Biochemist: The target is a SMI1/KNR4 family protein from Corallococcus, and the sequence may be one domain of it: MAINRTLRERGEAPFPSCLVFGQVPSLAYRFALVPGLADPHGLQPVVFIDDHSEKEVLPVASNLDRFFDAYARSIESFTVGGTPSPDAWDDMDFPRFEPERVAEDTALVEMMREGRFDGLVTRDAESQRWMRQVLGL
The starting binder, a 63-residue minibinder and the first reference, is this: GYYVYLVLDKEFAEYFKDMLNGYYVEYDDDSIRIYFYSDDKKEAIKEFLKFLKEFKKLFKNFR
Structures and outcomes alike are computed here: each verdict on binding is read from a modelled complex, not measured at the bench. The first mutant carries two edits in the binder's second helix, F55L and K56G. How does it compare with the starting design?

Structural biologist: Predicted affinity increases by a large margin, so both edits are carried into the new reference. Leu55 still rests against the target's Phe68, as Phe55 did. Lys56 had a salt bridge with the target's Asp65 and lay along Phe68 and Asp69; Gly56 leaves only slight contact there. The binder's Lys60 now reaches Asp65, which may make up for some of the lost charge pairing. The edits came together, so neither can be credited alone.

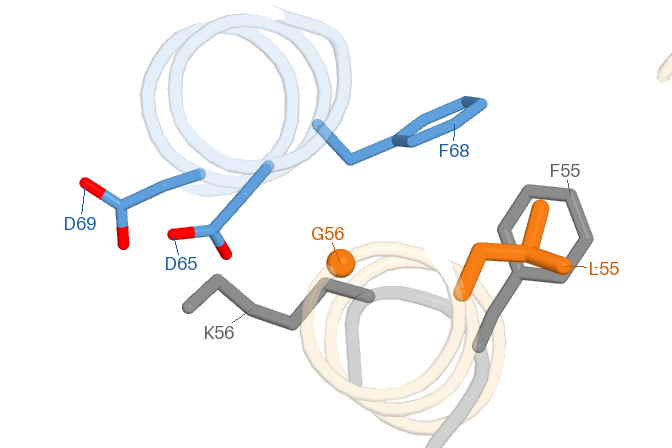
Close-up of K56G and F55L, with the old side chains gray, the new ones orange, and the target's Asp65, Phe68 and Asp69 blue. In every panel, a dashed line is a polar contact in that particular model; only those that persist from model to model count as bonds in the text.

Biochemist: Next, V4H in the first strand is paired with F59Y near the end of helix 2. What happens to the reference with both?

Structural biologist: The pair is computed to be unfavorable, and the reference stays. Neither Val4 nor His4 holds a steady contact with the target. Phe59 sits on the target's Leu64, and Tyr59 touches Leu64 and Phe68. Elsewhere, the binder's Glu11 loses its side-chain hydrogen bond to the backbone of the target's Met1, and Leu52 loses Phe68. Tyrosine's polar hydroxyl may suit this greasy surface poorly, but the pair alone can't settle that.

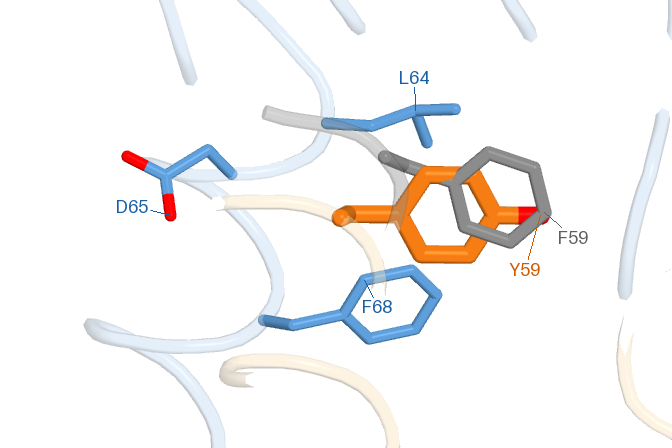
Close-up of F59Y beside the target's Leu64, Asp65 and Phe68.

Biochemist: What about L8M in strand 1, S31H in strand 3 and K60I in the loop after helix 2, all in one mutant?

Structural biologist: Predicted affinity falls, and none of the three is kept. Met8 gains contact with the target's Phe21 and Phe68, where Leu8 made only light contact nearby. His31 stays on the target's Ile3, as Ser31 did. Ile60 still lies against Asp65 but has no positive charge to offer that acid, which is one plausible cost. The three edits aren't separated.

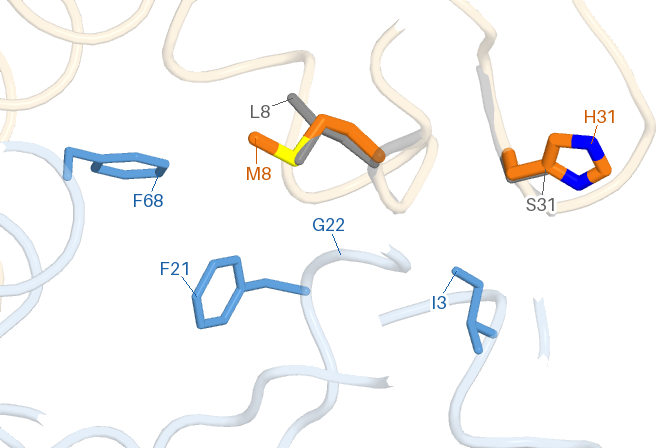
Close-up of L8M and S31H with the target's Ile3, Phe21, Gly22 and Phe68.

Biochemist: Now F12V in helix 1 together with D30I in a loop. How does that mutant fare?

Structural biologist: The modelled interaction gets much weaker, so the reference is unchanged. In the reference, Phe12 nestles among the target's Met1, Phe21, Leu64 and Phe68, while Asp30 touches Ala2 and Ile3. The mutant's interface isn't predicted with confidence, so its new contacts can't be read. Valine is much smaller than phenylalanine and probably fills less of that pocket, though D30I may share the blame.

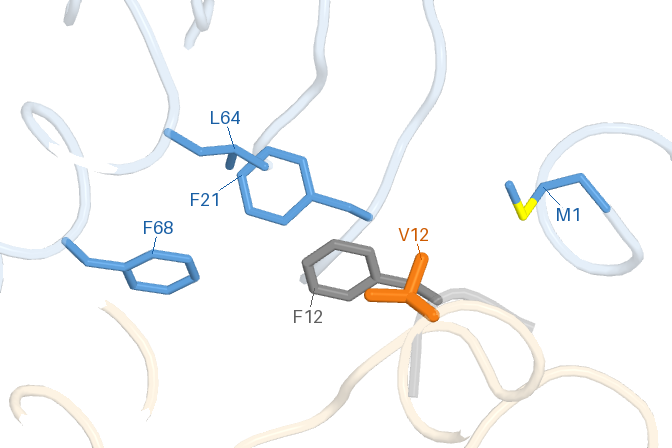
Close-up of F12V with the target's Met1, Phe21, Leu64 and Phe68.

Biochemist: Another mutant combines V7Y and D9N in strand 1 with L55F, which brings back the starting residue at 55 while Gly56 stays. What is the effect?

Structural biologist: Predicted affinity drops sharply, and the reference holds. Val7 pairs backbone to backbone with the target's Gln23 and also touches Pro25. Asp9 does more: its side chain hydrogen-bonds to the backbone of the target's Ala2 and Ile3, and its own backbone bonds to that of Phe21. No reliable interface is predicted for the mutant. Asparagine lacks aspartate's negative charge, which may matter at 9, but the blame can't be divided among the edits.

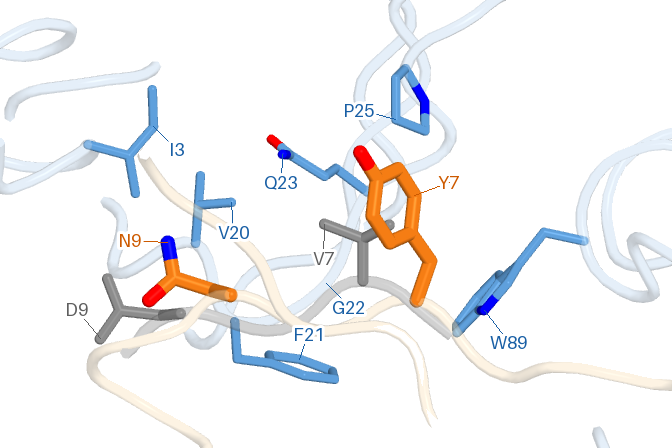
Close-up of D9N and V7Y near the target's Ile3, Val20, Phe21, Gly22, Gln23, Pro25 and Trp89.

Biochemist: F59Y returns, this time by itself. Does it behave differently without V4H?

Structural biologist: It is computed to be strongly unfavorable on its own, so Phe59 stays in the reference. Tyr59 keeps the contact with the target's Leu64. The losses lie elsewhere: the binder's Ser31 leaves Ile3, and Phe62 leaves Leu33 and Leu64. With the edit isolated, the added polar hydroxyl is a more credible cause, and F59Y probably weighed on the earlier pair too.

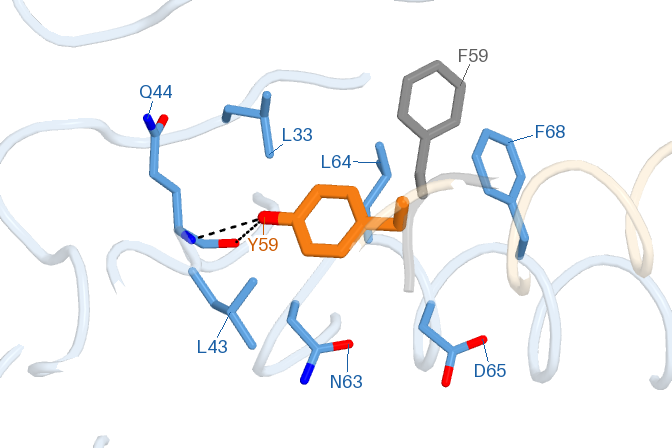
Close-up of F59Y with the target's Leu33, Leu43, Gln44, Asn63, Leu64, Asp65 and Phe68.

Biochemist: Consider D30Y in the loop, L52R in helix 2 and R63M at the last residue, made together. What do the predictions say?

Structural biologist: The modelled interaction becomes far weaker, and all three edits are dropped. Leu52 lies against the target's Phe68, Tyr71 and Ala72, a largely nonpolar patch where a charged arginine is likely to be unwelcome. Asp30 gives up its place by Ala2 and Ile3. Arg63 had a side-chain hydrogen bond to the backbone of the target's His41. The mutant has no trustworthy interface, so the edits can't be weighed separately.

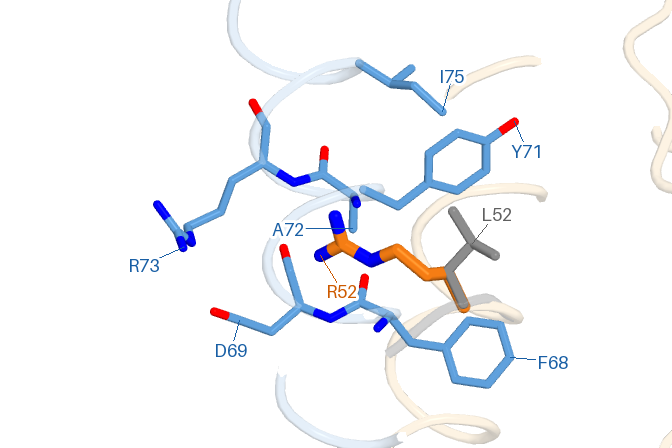
Close-up of L52R, laid onto the earlier design's pose, with the target's Phe68, Asp69, Tyr71, Ala72, Arg73 and Ile75.

Biochemist: A gentler change at 52, L52I, comes with two loop edits, N21K and N61K. Is it tolerated?

Structural biologist: Predicted affinity decreases, so the reference remains as it was. Ile52 touches the same target residues as Leu52. Position 21 has no steady target contact before or after, and Asn61 only grazed Leu43. What changes is the binder's tail: Phe62 loses Leu33 and Leu64, and Arg63 loses Gly42. Those losses fit the weaker prediction, but they don't show which edit is responsible.

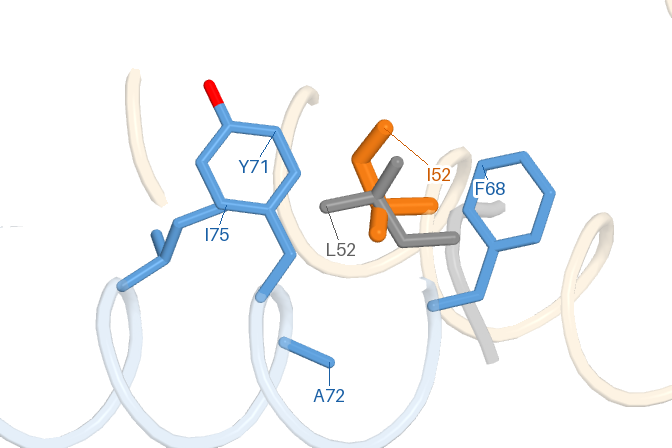
Close-up of L52I with the target's Phe68, Tyr71, Ala72 and Ile75.

Biochemist: Back in strand 1, L8D and D9V shift the acid by one position. How does that turn out?

Structural biologist: It is computed to be highly unfavorable, and neither edit is retained. Leu8 makes only light contact with the target, whereas Asp9 bonds through its side chain to the backbone of Ala2 and Ile3. Valine's side chain can't form hydrogen bonds, a likely loss at 9. The interface is again too uncertain to read, and the new charge at 8 may also contribute.

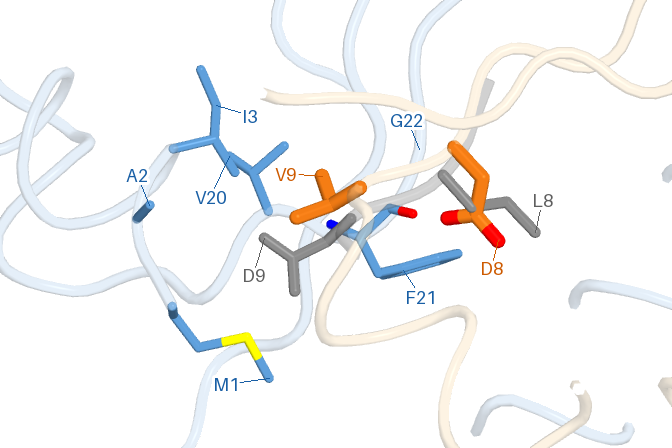
Close-up of D9V and L8D with the target's Met1, Ala2, Ile3, Val20, Phe21 and Gly22.

Biochemist: Now a single edit at the binder's last residue, R63F. What does an aromatic ring do there?

Structural biologist: Predicted affinity rises clearly, and R63F joins the reference. Arg63 bonded through its side chain to the backbone of the target's His41 and touched Gly42. Phe63 instead settles against the target's Met1, Leu33 and Leu64, and its backbone bonds to that of Gln44. The neighboring Phe62 gives up Leu33 and Leu64, so one ring largely takes over from another. A nonpolar ring probably suits these greasy residues better than a charged side chain.

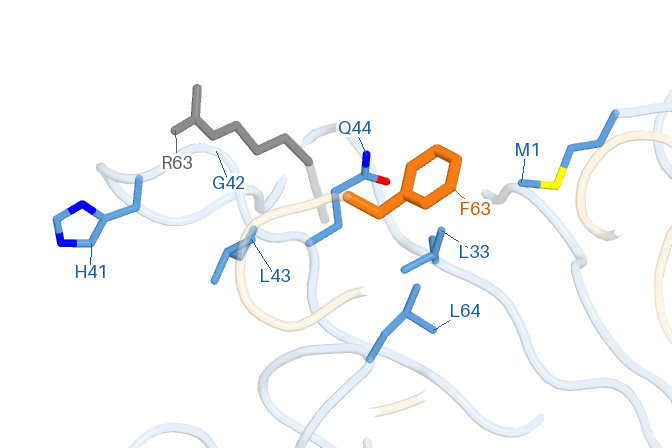
Close-up of R63F with the target's Met1, Leu33, His41, Gly42, Leu43, Gln44 and Leu64.

Biochemist: With Phe63 in place, the next mutant takes V4H and L6M in strand 1 plus L49A in helix 2. Where does it land?

Structural biologist: The modelled interaction gets stronger by a clear step, and all three edits enter the reference. Val4 touched the target's Trp89; His4 hydrogen-bonds through its side chain to the backbone of Pro86. Residue 6 moves from Trp89 to Tyr71. Ala49, though smaller than leucine, still meets Ala72, Ile75 and Glu76. Nearby, Lys42 gains Thr79 and Ile45 gains Ile75. The smaller alanine may let the helix sit closer, but the gain belongs to the set.

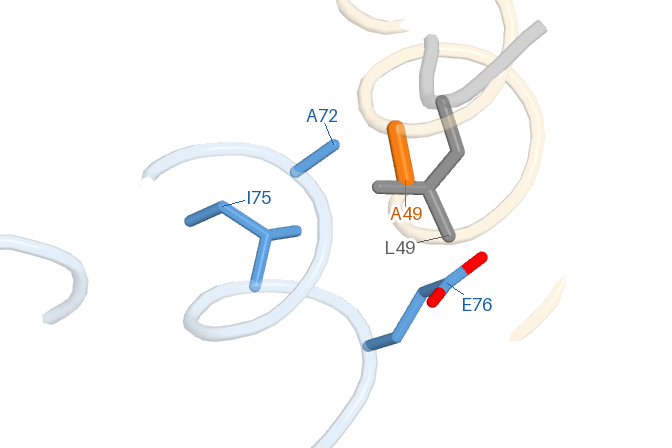
Close-up of L49A with the target's Ala72, Ile75 and Glu76.

Biochemist: In helix 1, E11D shortens an acid and F16Y adds a hydroxyl. What is the verdict against this newer reference?

Structural biologist: Predicted affinity falls, and the reference keeps Glu11 and Phe16. Glu11 bonds through its side chain to the backbone of the target's Met1 and Ala2; Asp11 keeps only the bond to Ala2. Aspartate is shorter, so it may not reach both. Residue 16 has no steady target contact in either form, though its part in the result isn't isolated.

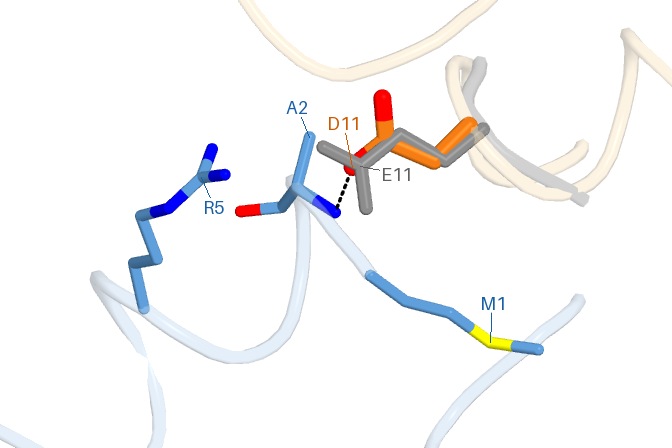
Close-up of E11D with the target's Met1, Ala2 and Arg5.

Biochemist: D9N is tried again, now with K42L in helix 2 and N61S in the loop. Is the interface readable this time?

Structural biologist: It is, and the mutant is computed to be much less favorable than the reference, which stands. Asn9 keeps the backbone pairing with the target's Phe21 but loses its side-chain bonds to the backbone of Ala2 and Ile3. The binder's Glu11 loses its bonds to Met1 and Ala2 as well. Leu42 still touches Thr79, and Ser61 loses a faint contact. Losing the negative charge at 9 is the likeliest culprit, though the other edits can't be excluded.

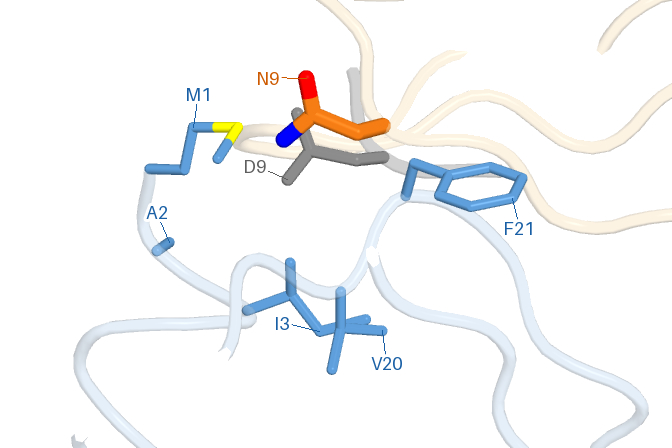
Close-up of D9N with the target's Met1, Ala2, Ile3, Val20 and Phe21.

Biochemist: What if E11D, L52I and F59Y are combined?

Structural biologist: Predicted affinity decreases heavily, and none of them is adopted. Asp11 again lacks the bond to the backbone of the target's Met1, which fits its shorter reach. Ile52 and Tyr59 keep the contacts of the residues they replace, yet the binder's Asp9 loses Ala2. The contacts alone don't explain so large a drop.

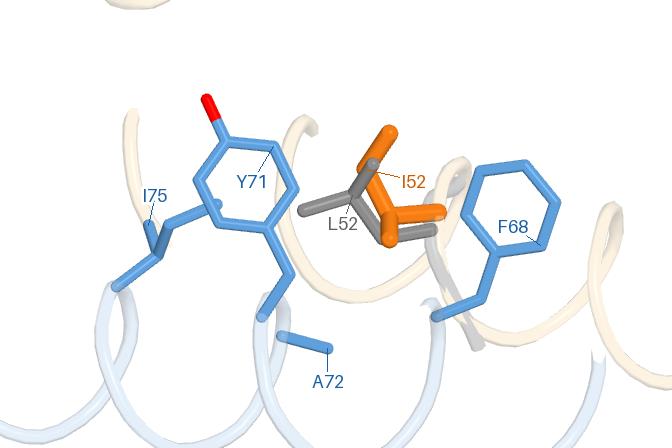
Close-up of L52I with the target's Phe68, Tyr71, Ala72 and Ile75.

Biochemist: E11D and F16Y also appear with A44T, a helix 2 edit. Does the third edit change the picture?

Structural biologist: The modelled interaction is far weaker than the reference's, a bigger fall than E11D and F16Y gave without A44T. The reference is kept. Here Asp11 holds all of Glu11's contacts, while the binder's Asp9 loses its side-chain bond to the backbone of the target's Ala2. Residues 16 and 44 have no steady target contact before or after, so the map doesn't show why adding A44T goes with a larger loss.

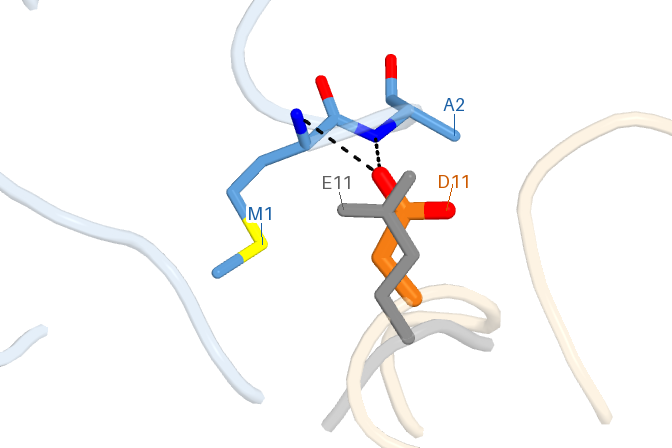
Close-up of E11D with the target's Met1 and Ala2.

Biochemist: F59Y alone deserves another look, since the reference now has Phe63 and the strand 1 edits. Is tyrosine acceptable in this setting?

Structural biologist: It is still computed to be unfavorable, though by less than in the older reference, and Phe59 stays. Tyr59 keeps the target's Leu64 and Phe68 and adds Asp65. Against that, the binder's Glu11 loses its bond to the backbone of Ala2, Ala49 leaves Ala72, and Phe63 leaves Met1. The polar hydroxyl remains a reasonable suspect.

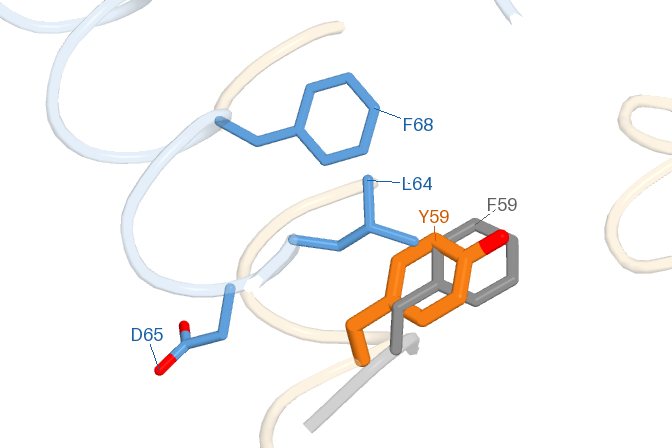
Close-up of F59Y with the target's Leu64, Asp65 and Phe68.

Biochemist: Next come K41L at the start of helix 2, L52I and N61K. Does a greasier residue at 41 help?

Structural biologist: Not in this company: predicted affinity falls steeply, and the reference is unchanged. Leu41 trades the target's Ser85 for Pro84, Pro86 and Trp89, and Ile52 adds Ile75. Meanwhile Ala49 loses Ala72, and Phe63 loses Met1 and Leu33. Added nonpolar contact at one end seems not to repay losses at the other, but the edits remain entangled.

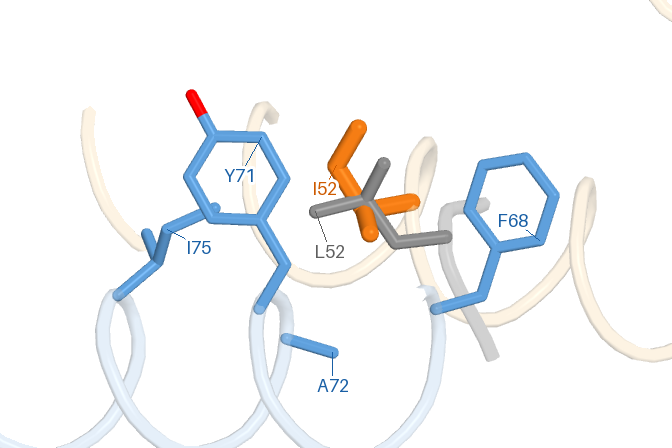
Close-up of L52I with the target's Phe68, Tyr71, Ala72 and Ile75.

Biochemist: And L52I with nothing else changed?

Structural biologist: Predicted affinity decreases here too, so Leu52 is retained. Ile52 touches the target's Phe68, Tyr71 and Ala72, just as leucine does; the only recorded loss is the binder's Asp9 leaving Ala2. Isoleucine is branched closer to the backbone and may fit less well, but the contacts barely explain the result.

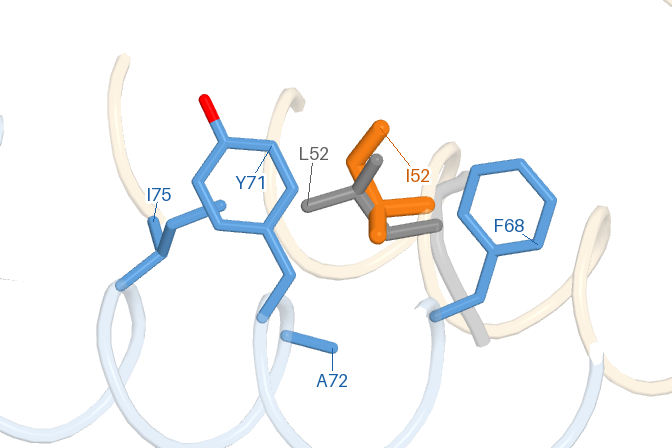
Close-up of L52I, made alone, with the target's Phe68, Tyr71, Ala72 and Ile75.

Biochemist: Which design is the overall best, and what separates it from the start?

Structural biologist: It is the reference that carries F55L, K56G, R63F, V4H, L6M and L49A, with a predicted affinity far above the starting design's: GYYHYMVLDKEFAEYFKDMLNGYYVEYDDDSIRIYFYSDDKKEAIKEFAKFLKELGKLFKNFF

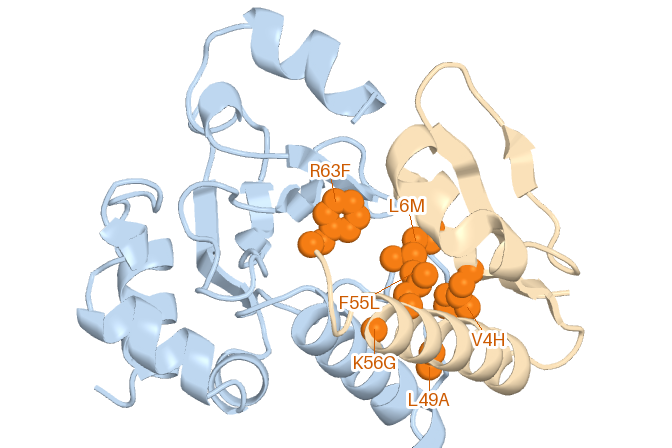
The whole final complex, with the target pale blue, the binder pale orange, and the side chains that differ from the start shown as orange spheres.

Biochemist: What, then, does this target want from a binder?

Structural biologist: The predictions favor a nonpolar face on helix 2, set against the target's Leu64, Phe68, Tyr71, Ala72 and Ile75. Phe59 and Leu52 are the best-supported choices: tyrosine at 59 and isoleucine at 52 lower the prediction in every mutant that has them, including when made alone. Phenylalanine at 63 is favored over arginine, also as a single edit, and meets Met1, Leu33 and Leu64. Phe12 appears to serve the same greasy region, though its valine variant came with another edit.

The target's first residues call for acids that can hydrogen-bond to its backbone. Asp9 and Glu11 fill that role, and every replacement tried there goes with a weaker prediction, always in company with other edits. Leu55 with Gly56 is favored as a pair, and His4, Met6 and Ala49 as a set, so their separate shares are unknown.

What to avoid, by these predictions, is a polar group added at 59, a changed acid at 9 or 11, and probably a charge at 52. Keeping the same contacts is no guarantee either, as L52I shows.